The target is tail protein X from Anaerotignum.

Target sequence: MKVEILGYEDYITAEGDTFDILAFKYYTNEKLSSYIIQANLDYVDTLIFEQGISLSIPILNMTEVPESLPPWRKGETS

Starting nanobody, numbered sequentially rather than by an antibody scheme: QVQLQESGGGLVQAGGSLRLSCTVSGRISDTSTFGWFRQAAGKGREFVAAMRWGTGRTYHTDSVKGRFTISKDSAKNTMYLQMNSLKPEDTAVYYCAHLDRRIGLLQPEKIENWGQGTQVTVSS

Predicted starting complex, target first:
Amino acid sequence: MKVEILGYEDYITAEGDTFDILAFKYYTNEKLSSYIIQANLDYVDTLIFEQGISLSIPILNMTEVPESLPPWRKGETS
Amino acid sequence: QVQLQESGGGLVQAGGSLRLSCTVSGRISDTSTFGWFRQAAGKGREFVAAMRWGTGRTYHTDSVKGRFTISKDSAKNTMYLQMNSLKPEDTAVYYCAHLDRRIGLLQPEKIENWGQGTQVTVSS
Repeated sequence: MKVEILGYEDYITAEGDTFDILAFKYYTNEKLSSYIIQANLDYVDTLIFEQGISLSIPILNMTEVPESLPPWRKGETS
Repeated sequence: QVQLQESGGGLVQAGGSLRLSCTVSGRISDTSTFGWFRQAAGKGREFVAAMRWGTGRTYHTDSVKGRFTISKDSAKNTMYLQMNSLKPEDTAVYYCAHLDRRIGLLQPEKIENWGQGTQVTVSS
């Protein structure tokens, strides 16, 4: 998996936002929250945002590397 | 859901230019995102450029920055890709794509709405 950061867009938080909620909102995948966290390191310890915090949201391009396995087999160690 | 029609592809020599058009039928919202993707023979689709329709904000993959420009004509419901300084590696079928929301991940697997494609061939 190759990731390219194309740019950033500003987002003002709503009360109750989390990095996981925002990753689901922007990427439909809460497991990508680390990309948002890495763009907003001043808030790395914030569990739940108050309203009005300005965050930078990375705009991503992710390309699949050629592979011979189905997606569900990517975690070869159980 | 809108319908997409690409045009403007063709054969061009390296160093040349082409302008692709994507004509949109249907209602376009300010939250729409439009993109150009390309697929070389035997490869998957890869991202080229995108535009947020409402703000006009644009994104380009590194290999085309400075050479390709995405733009729009809102009166004609048309998006363009101006391709300059073309290289043989730009040879591909070019597709326009649409999403009706602001997504942050421009991955082909997340896109359901595609045009039919237009061939661009760049000879050495």

All structures and changes in binding described here are computed predictions, not experimental observations.

The first design makes Arg57Lys in the binder's CDR2, where the arginine hydrogen-bonds to the backbone of target Tyr8. On this prediction, binding is about the same, and the starting sequence remains the working design. Lysine makes the same hydrogen bond, so either long, basic side chain appears able to serve.

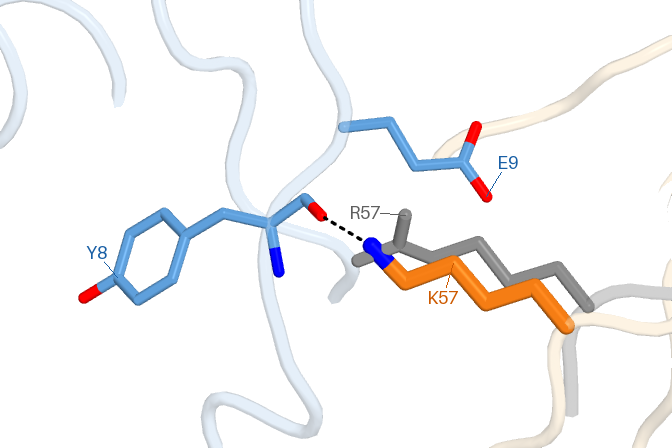
Arg57Lys beside target Tyr8 and Glu9, with the old side chain in gray, the new one in orange and target residues in blue. Only one of the repeated predictions is pictured each time, with dashes for its possible hydrogen bonds; the text follows the consensus of the predictions, so the two can differ.

The next design combines Arg57Tyr with Arg102Phe and Lys110Leu in CDR3. Arg57 bonds to the target's Tyr8 backbone, Arg102 forms a salt bridge with its Glu9, and Lys110 grazes its Tyr27 and Thr28. This variant is expected to bind far less tightly than the working design. It has no reliable docked position, so its contacts cannot be read. Trading basic residues for hydrophobic ones near an acidic patch may be the cost.

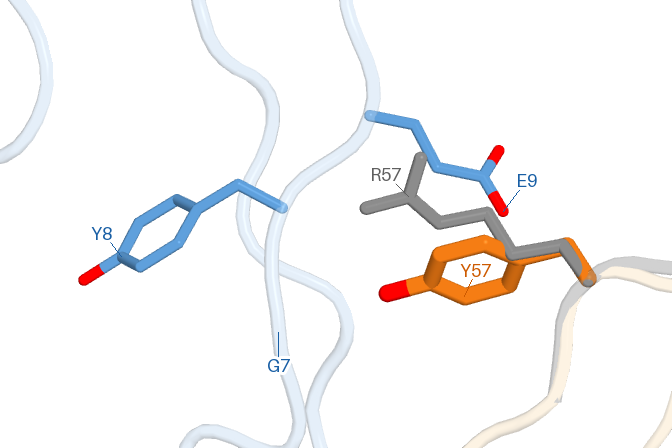
Arg57Tyr laid onto the earlier design's pose, with target Gly7, Tyr8 and Glu9.

Arg57Tyr and Arg102Phe return with Leu106Phe. The binder's Leu106 rests against target Leu6 and Ile59 and shares a backbone hydrogen bond with target Leu60. The predicted complex is far weaker than the working design's, and its geometry is again uncertain. The two shared mutations could account for this, leaving the effect of a larger residue at 106 unresolved.

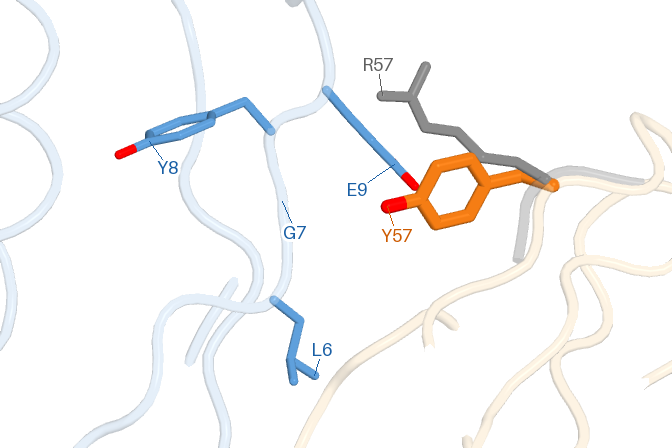
Arg57Tyr overlaid on the earlier pose, near target Leu6, Gly7, Tyr8 and Glu9.

Tyr59Trp and Leu105Phe enlarge two binder residues. Tyr59, in CDR2, lies across the target's Leu6, Gly7, Glu9 and Ile59 and hydrogen-bonds to that glutamate, while Leu105, in CDR3, sits against its Tyr27, Leu60 and Met62. With both mutations, the binder is predicted to bind much worse. No dependable arrangement emerges. Tryptophan lacks the tyrosine hydroxyl, and either larger ring might crowd a surface that already fits.

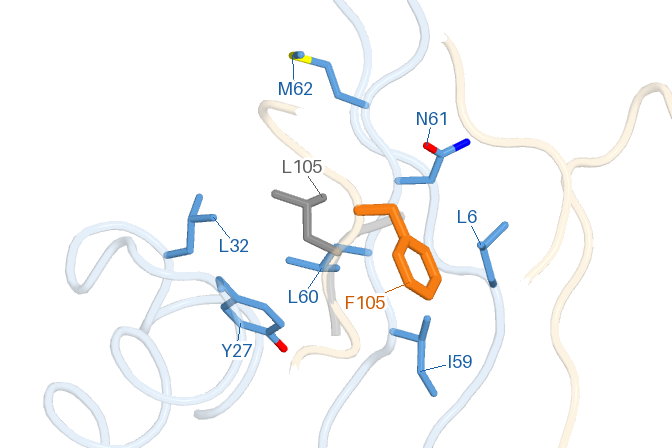
Leu105Phe among target Leu6, Tyr27, Leu32 and Ile59 through Met62.

Arg52His changes a CDR2 arginine that leans on target Glu9 and forms a salt bridge with it. Per the model, binding falls sharply relative to the working design. The binder's placement becomes uncertain. Histidine is shorter and mostly uncharged at neutral pH, so it probably cannot sustain the bridge.

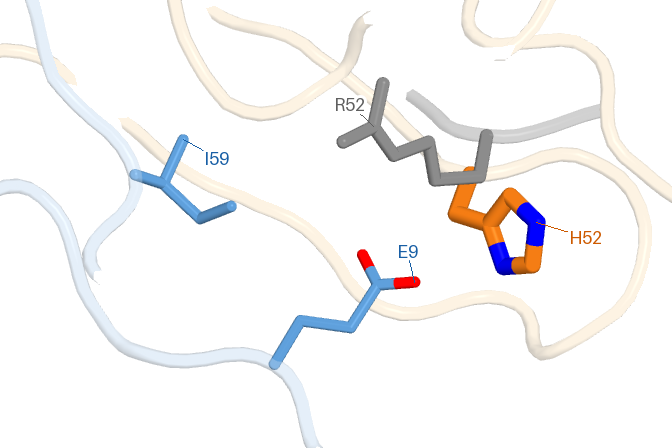
Arg52His with target Glu9 and Ile59.

Another design joins Arg52Leu, Leu105Tyr and Glu109Gly. These replace the binder's bridge from 52 to target Glu9, the leucine against target Tyr27, Leu60 and Met62, and a CDR3 glutamate with no steady contact. On this prediction, the mutations make binding far weaker. No trustworthy pose results. Loss of the salt bridge is a plausible cause, though a bulkier 105 or a more flexible loop could contribute.

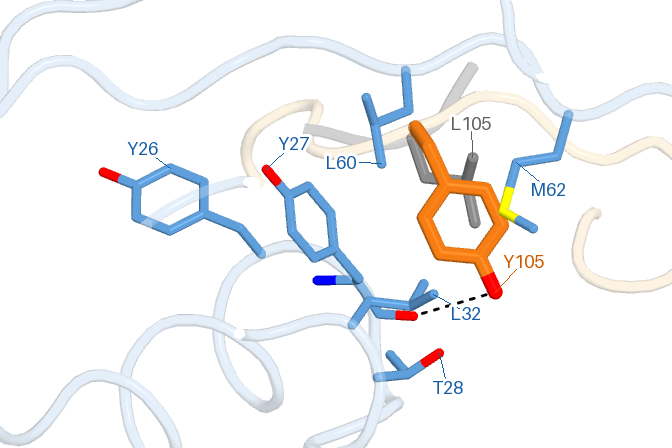
Leu105Tyr with target Tyr26, Tyr27, Thr28, Leu32, Leu60 and Met62.

Tyr59Lys comes with Arg101Leu and Glu109Gln. The binder's Tyr59 covers the target strand around Leu6 and Glu9, Arg101 in CDR3 brushes target Lys25 and Thr28, and Glu109 has no lasting partner. The variant is expected to bind much less tightly than the working design. The model cannot place it with confidence. Lysine could in principle pair with target Glu9, but it lacks tyrosine's flat packing face, which seems the likeliest loss of the three.

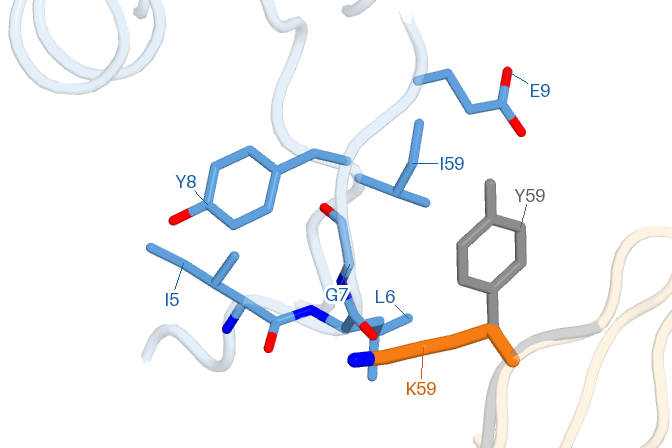
Tyr59Lys laid onto the earlier pose, with target Ile5 through Glu9 and Ile59.

Arg52Lys, made alone, keeps the positive charge at the binder position that bridges to target Glu9. The modelled complex is far weaker than the working design's. Its orientation is also unresolved. Charge alone is evidently insufficient, and the site probably depends on arginine's reach and its flat guanidinium group, which can meet both oxygens of a carboxylate.

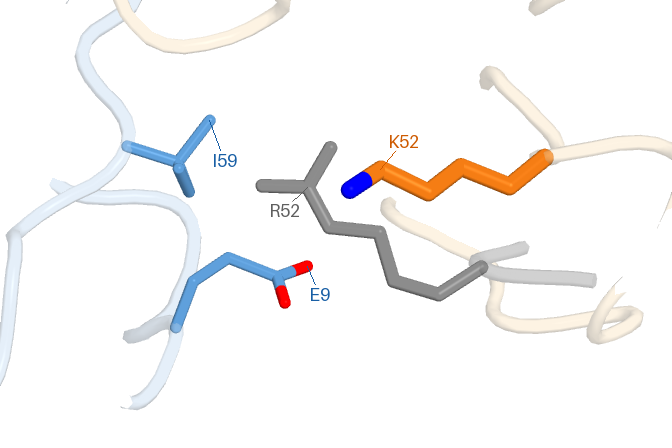
Arg52Lys near target Glu9 and Ile59.

Arg102Lys, Gly104Ile and Leu105Phe all fall in CDR3. Arg102 bridges to target Glu9, Gly104 makes backbone hydrogen bonds with target Tyr26 and Leu60, and Leu105 fills the adjoining hydrophobic patch. If these mutations are made, predicted binding is much worse. The variant finds no convincing position on the target. A branched side chain at 104 may obstruct the close approach of the backbones, although the other mutations cannot be excluded.

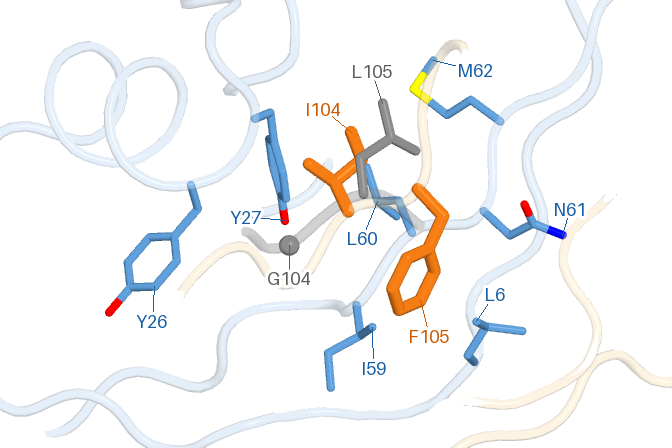
Leu105Phe and Gly104Ile with target Leu6, Tyr26, Tyr27 and Ile59 through Met62.

Arg102Tyr, Leu105Tyr and Leu106Glu replace the same CDR3 salt bridge and both leucines, which together cover target Leu6, Tyr27, Ile59, Leu60 and Met62. Per the model, binding moves steeply downward. The docking is too uncertain to interpret. A carboxylate at 106 would be costly to bury against the target's Leu6 and Ile59, and a ring at 105 is again a suspect.

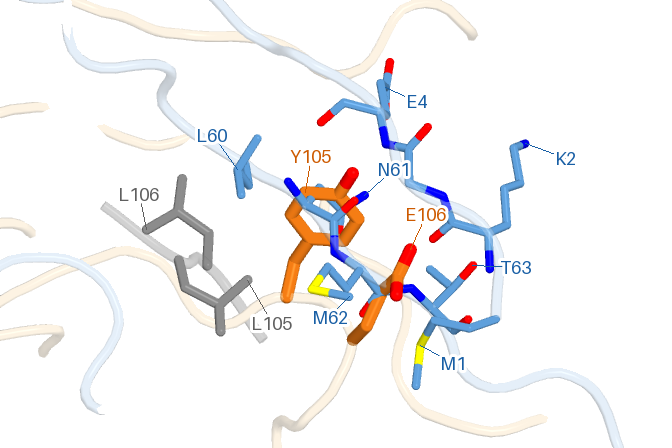
Leu105Tyr and Leu106Glu overlaid on the earlier pose, with target Met1 through Glu4 and Leu60 through Thr63.

Arg52Leu is now made by itself, putting a nonpolar side chain where arginine pairs with target Glu9. On this prediction, binding is far weaker. There is again no settled pose, and this mutation would have sufficed to sink the earlier triple that contained it. With histidine, lysine and leucine each predicted to fail alone, the requirement appears specific to arginine.

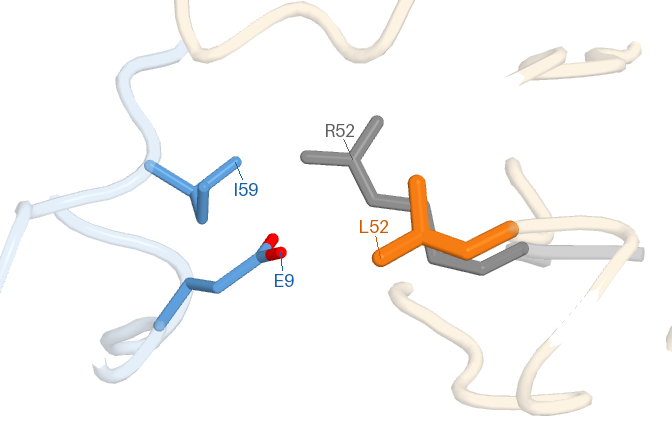
Arg52Leu beside target Glu9 and Ile59.

Arg102Asn and Lys110Asn remove two positive charges from CDR3, one bridging to target Glu9 and the other skimming target Tyr27 and Thr28. The variant is expected to bind more tightly, and it becomes the working design. Asn102 only grazes target Tyr26, and Asn110 stays in light contact with target Thr28. The contacts do not explain the gain, and neither mutation can be credited separately. The bridge from 102 is nevertheless dispensable here, so its loss is a less convincing explanation for the earlier failures.

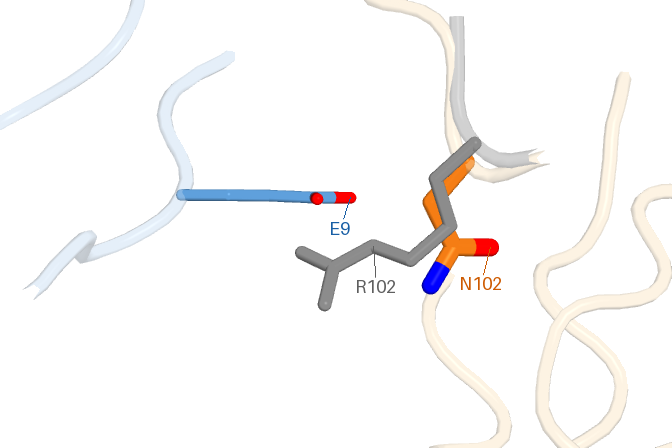
Arg102Asn with target Glu9.

Ile111Phe changes a CDR3 residue that has no steady contact with the target. The modelled complex is tighter than the working design's, and the mutation is carried forward. Phe111 also stays clear of the target, while the binder's Gln107 stops packing against target Met62. The benefit is presumably indirect, perhaps from the ring supporting the loop's conformation.

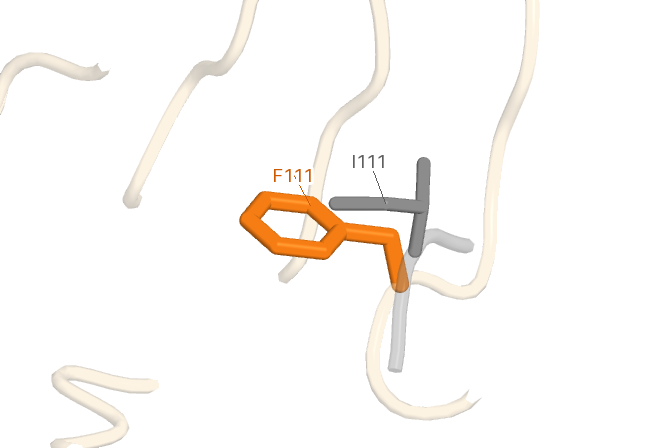
Ile111Phe, with no target residue near enough to be drawn.

The next design makes Thr55Ser, Asn102Glu and Gln107Met. Thr55 in CDR2 has no steady contact, Asn102 brushes target Tyr26, and Gln107 now hydrogen-bonds to the backbone of target Met62. With these mutations the binder is predicted to bind better, and all three enter the working design. Ser55 remains out of contact, Met107 packs against target Met62, and Glu102 sits near the like-charged target Glu9. Hydrophobic contact between the methionines may outweigh that repulsion, but no variant separates their effects.

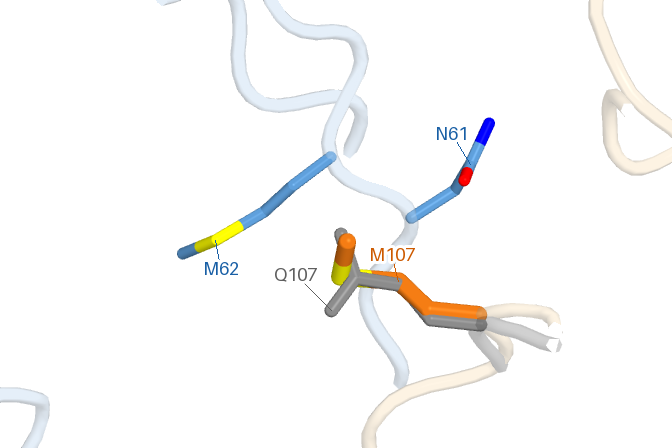
Gln107Met beside target Asn61 and Met62.

Arg57Tyr, Gly104Asp and Leu105Ala are tested together. Arg57 bonds to the target's Tyr8 backbone and Gly104 to its Tyr26 and Leu60. Leu105 by now contacts target Tyr27, Leu60, Asn61 and Met62, with a backbone bond to Tyr26. Per the model, binding drops far below that of the working design. Tyr57 rests on target Glu9 but loses the hydrogen bond. Asp104 keeps the backbone bonds and presses against target Tyr26, Tyr27 and Ile59, while bringing negative charge near Glu9. Ala105 retains only target Tyr27. Lost packing and a poorly placed charge probably both contribute.

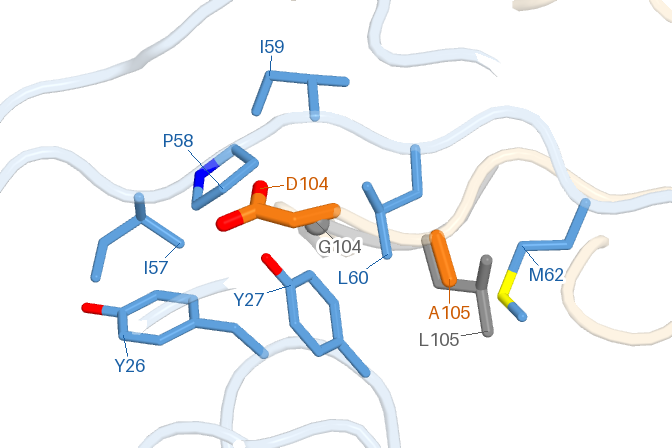
Gly104Asp and Leu105Ala with target Tyr26, Tyr27, Ile57 through Leu60, and Met62.

Glu102Asp and Leu105Ile are conservative changes to the binder's acid near target Glu9 and its leucine in the hydrophobic patch. On this prediction, they make binding weaker. Asp102 is no longer close to target Glu9 and just grazes target Tyr26. Ile105 keeps target Tyr27, Leu60 and Met62 but loses Asn61 and the backbone bond to Tyr26. Since easing the repulsion should help, isoleucine's branching next to the backbone is the likelier cause.

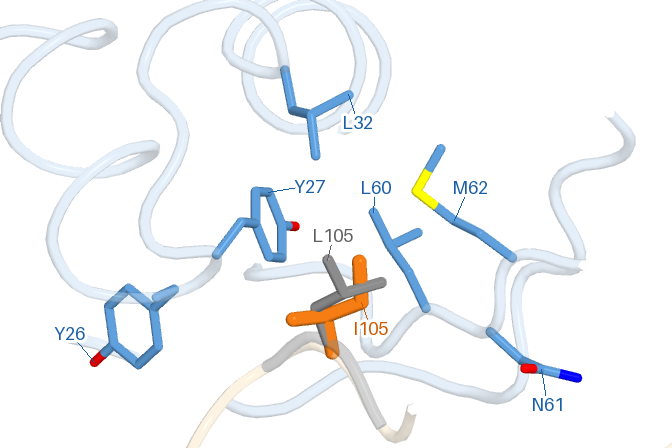
Leu105Ile with target Tyr26, Tyr27, Leu32, Leu60, Asn61 and Met62.

Tyr59Asp alone replaces the binder ring that spans target Leu6, Gly7, Glu9 and Ile59 and hydrogen-bonds to Glu9. The variant is expected to bind far less tightly than the working design. Asp59 still touches target Leu6 and Ile59 but loses Gly7 and Glu9. Together with the tryptophan and lysine designs, this suggests that the site needs tyrosine's particular combination of ring and hydroxyl.

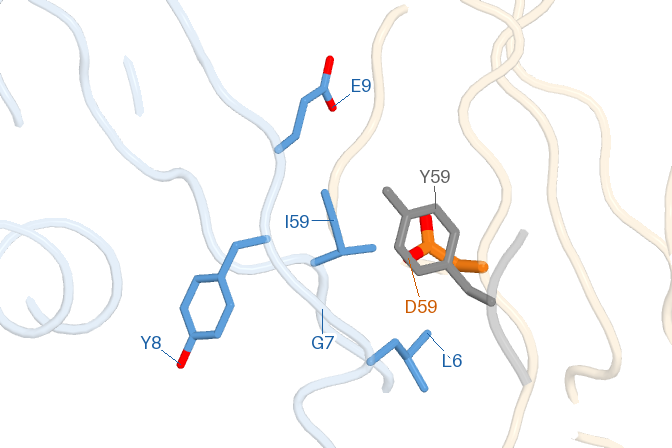
Tyr59Asp with target Leu6 through Glu9 and Ile59.

Arg101Ser and Ile103Gly shorten two CDR3 side chains. Arg101 now hydrogen-bonds to the backbone of target Lys25, and Ile103 lightly touches target Lys25, Tyr26 and Thr28. The predicted complex is weaker than the working design's. Ser101 makes no steady contact, and Gly103 only brushes target Tyr26. The binder's Leu105 also loses target Asn61, and Glu102 is no longer near target Glu9, suggesting that the loop shifts as it loses support along the target's helix.

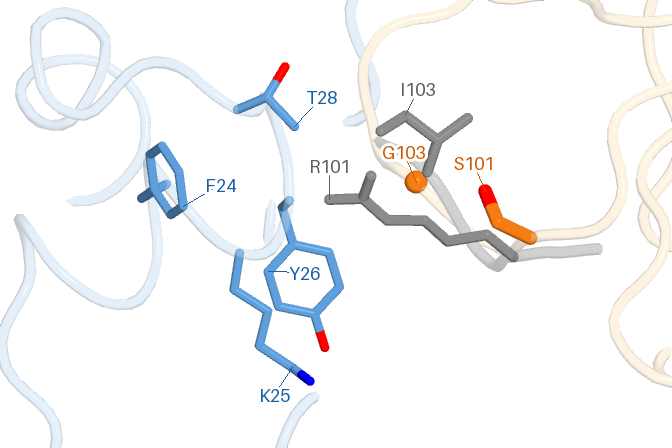
Arg101Ser and Ile103Gly with target Phe24, Lys25, Tyr26 and Thr28.

The best design overall carries Thr55Ser, Arg102Glu, Gln107Met, Lys110Asn and Ile111Phe. It is predicted to bind far better than the starting nanobody, with a confidently modelled interface.

Final sequence: QVQLQESGGGLVQAGGSLRLSCTVSGRISDTSTFGWFRQAAGKGREFVAAMRWGSGRTYHTDSVKGRFTISKDSAKNTMYLQMNSLKPEDTAVYYCAHLDREIGLLMPENFENWGQGTQVTVSS

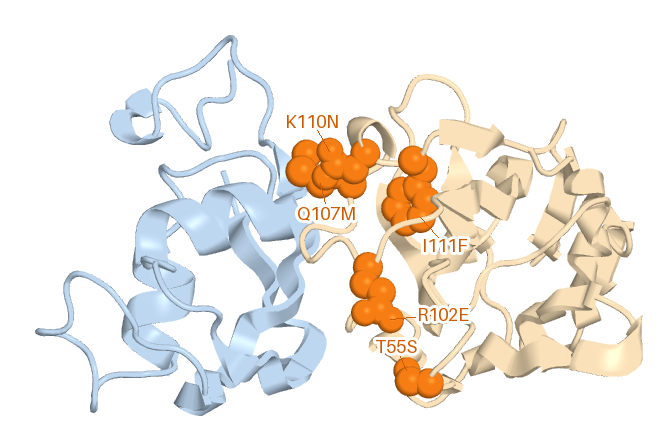
The whole final complex, with the target in pale blue, the binder in pale orange and side chains that differ from the start as orange spheres.

Against this target, the predictions favor a CDR2 that engages Glu9 through the binder's Arg52 and Tyr59, the two positions where single mutations are most damaging. Binder position 57 accepts arginine or lysine to reach the target's Tyr8 backbone. In the framework, Phe47 packs against target Leu6 and Asn61, and Thr61 and Asp62 hydrogen-bond to target Glu4, though none of these is varied.

In CDR3, the predictions favor Gly104, Leu105 and Leu106, which combine backbone bonds to target Tyr26 and Leu60 with aliphatic packing on its Leu6, Tyr27 and Ile59 through Met62. Methionine at binder position 107 suits target Met62, and Arg101 holds the target's Lys25 backbone. Bulk or charge at binder positions 104 and 106, any replacement of Leu105, tyrosine at 57, and shortening 101 and 103 are best avoided, although that evidence comes from combined mutations. The room for predicted gains lies around this core, where binder position 102 need not be basic and phenylalanine at 111 helps without touching the target.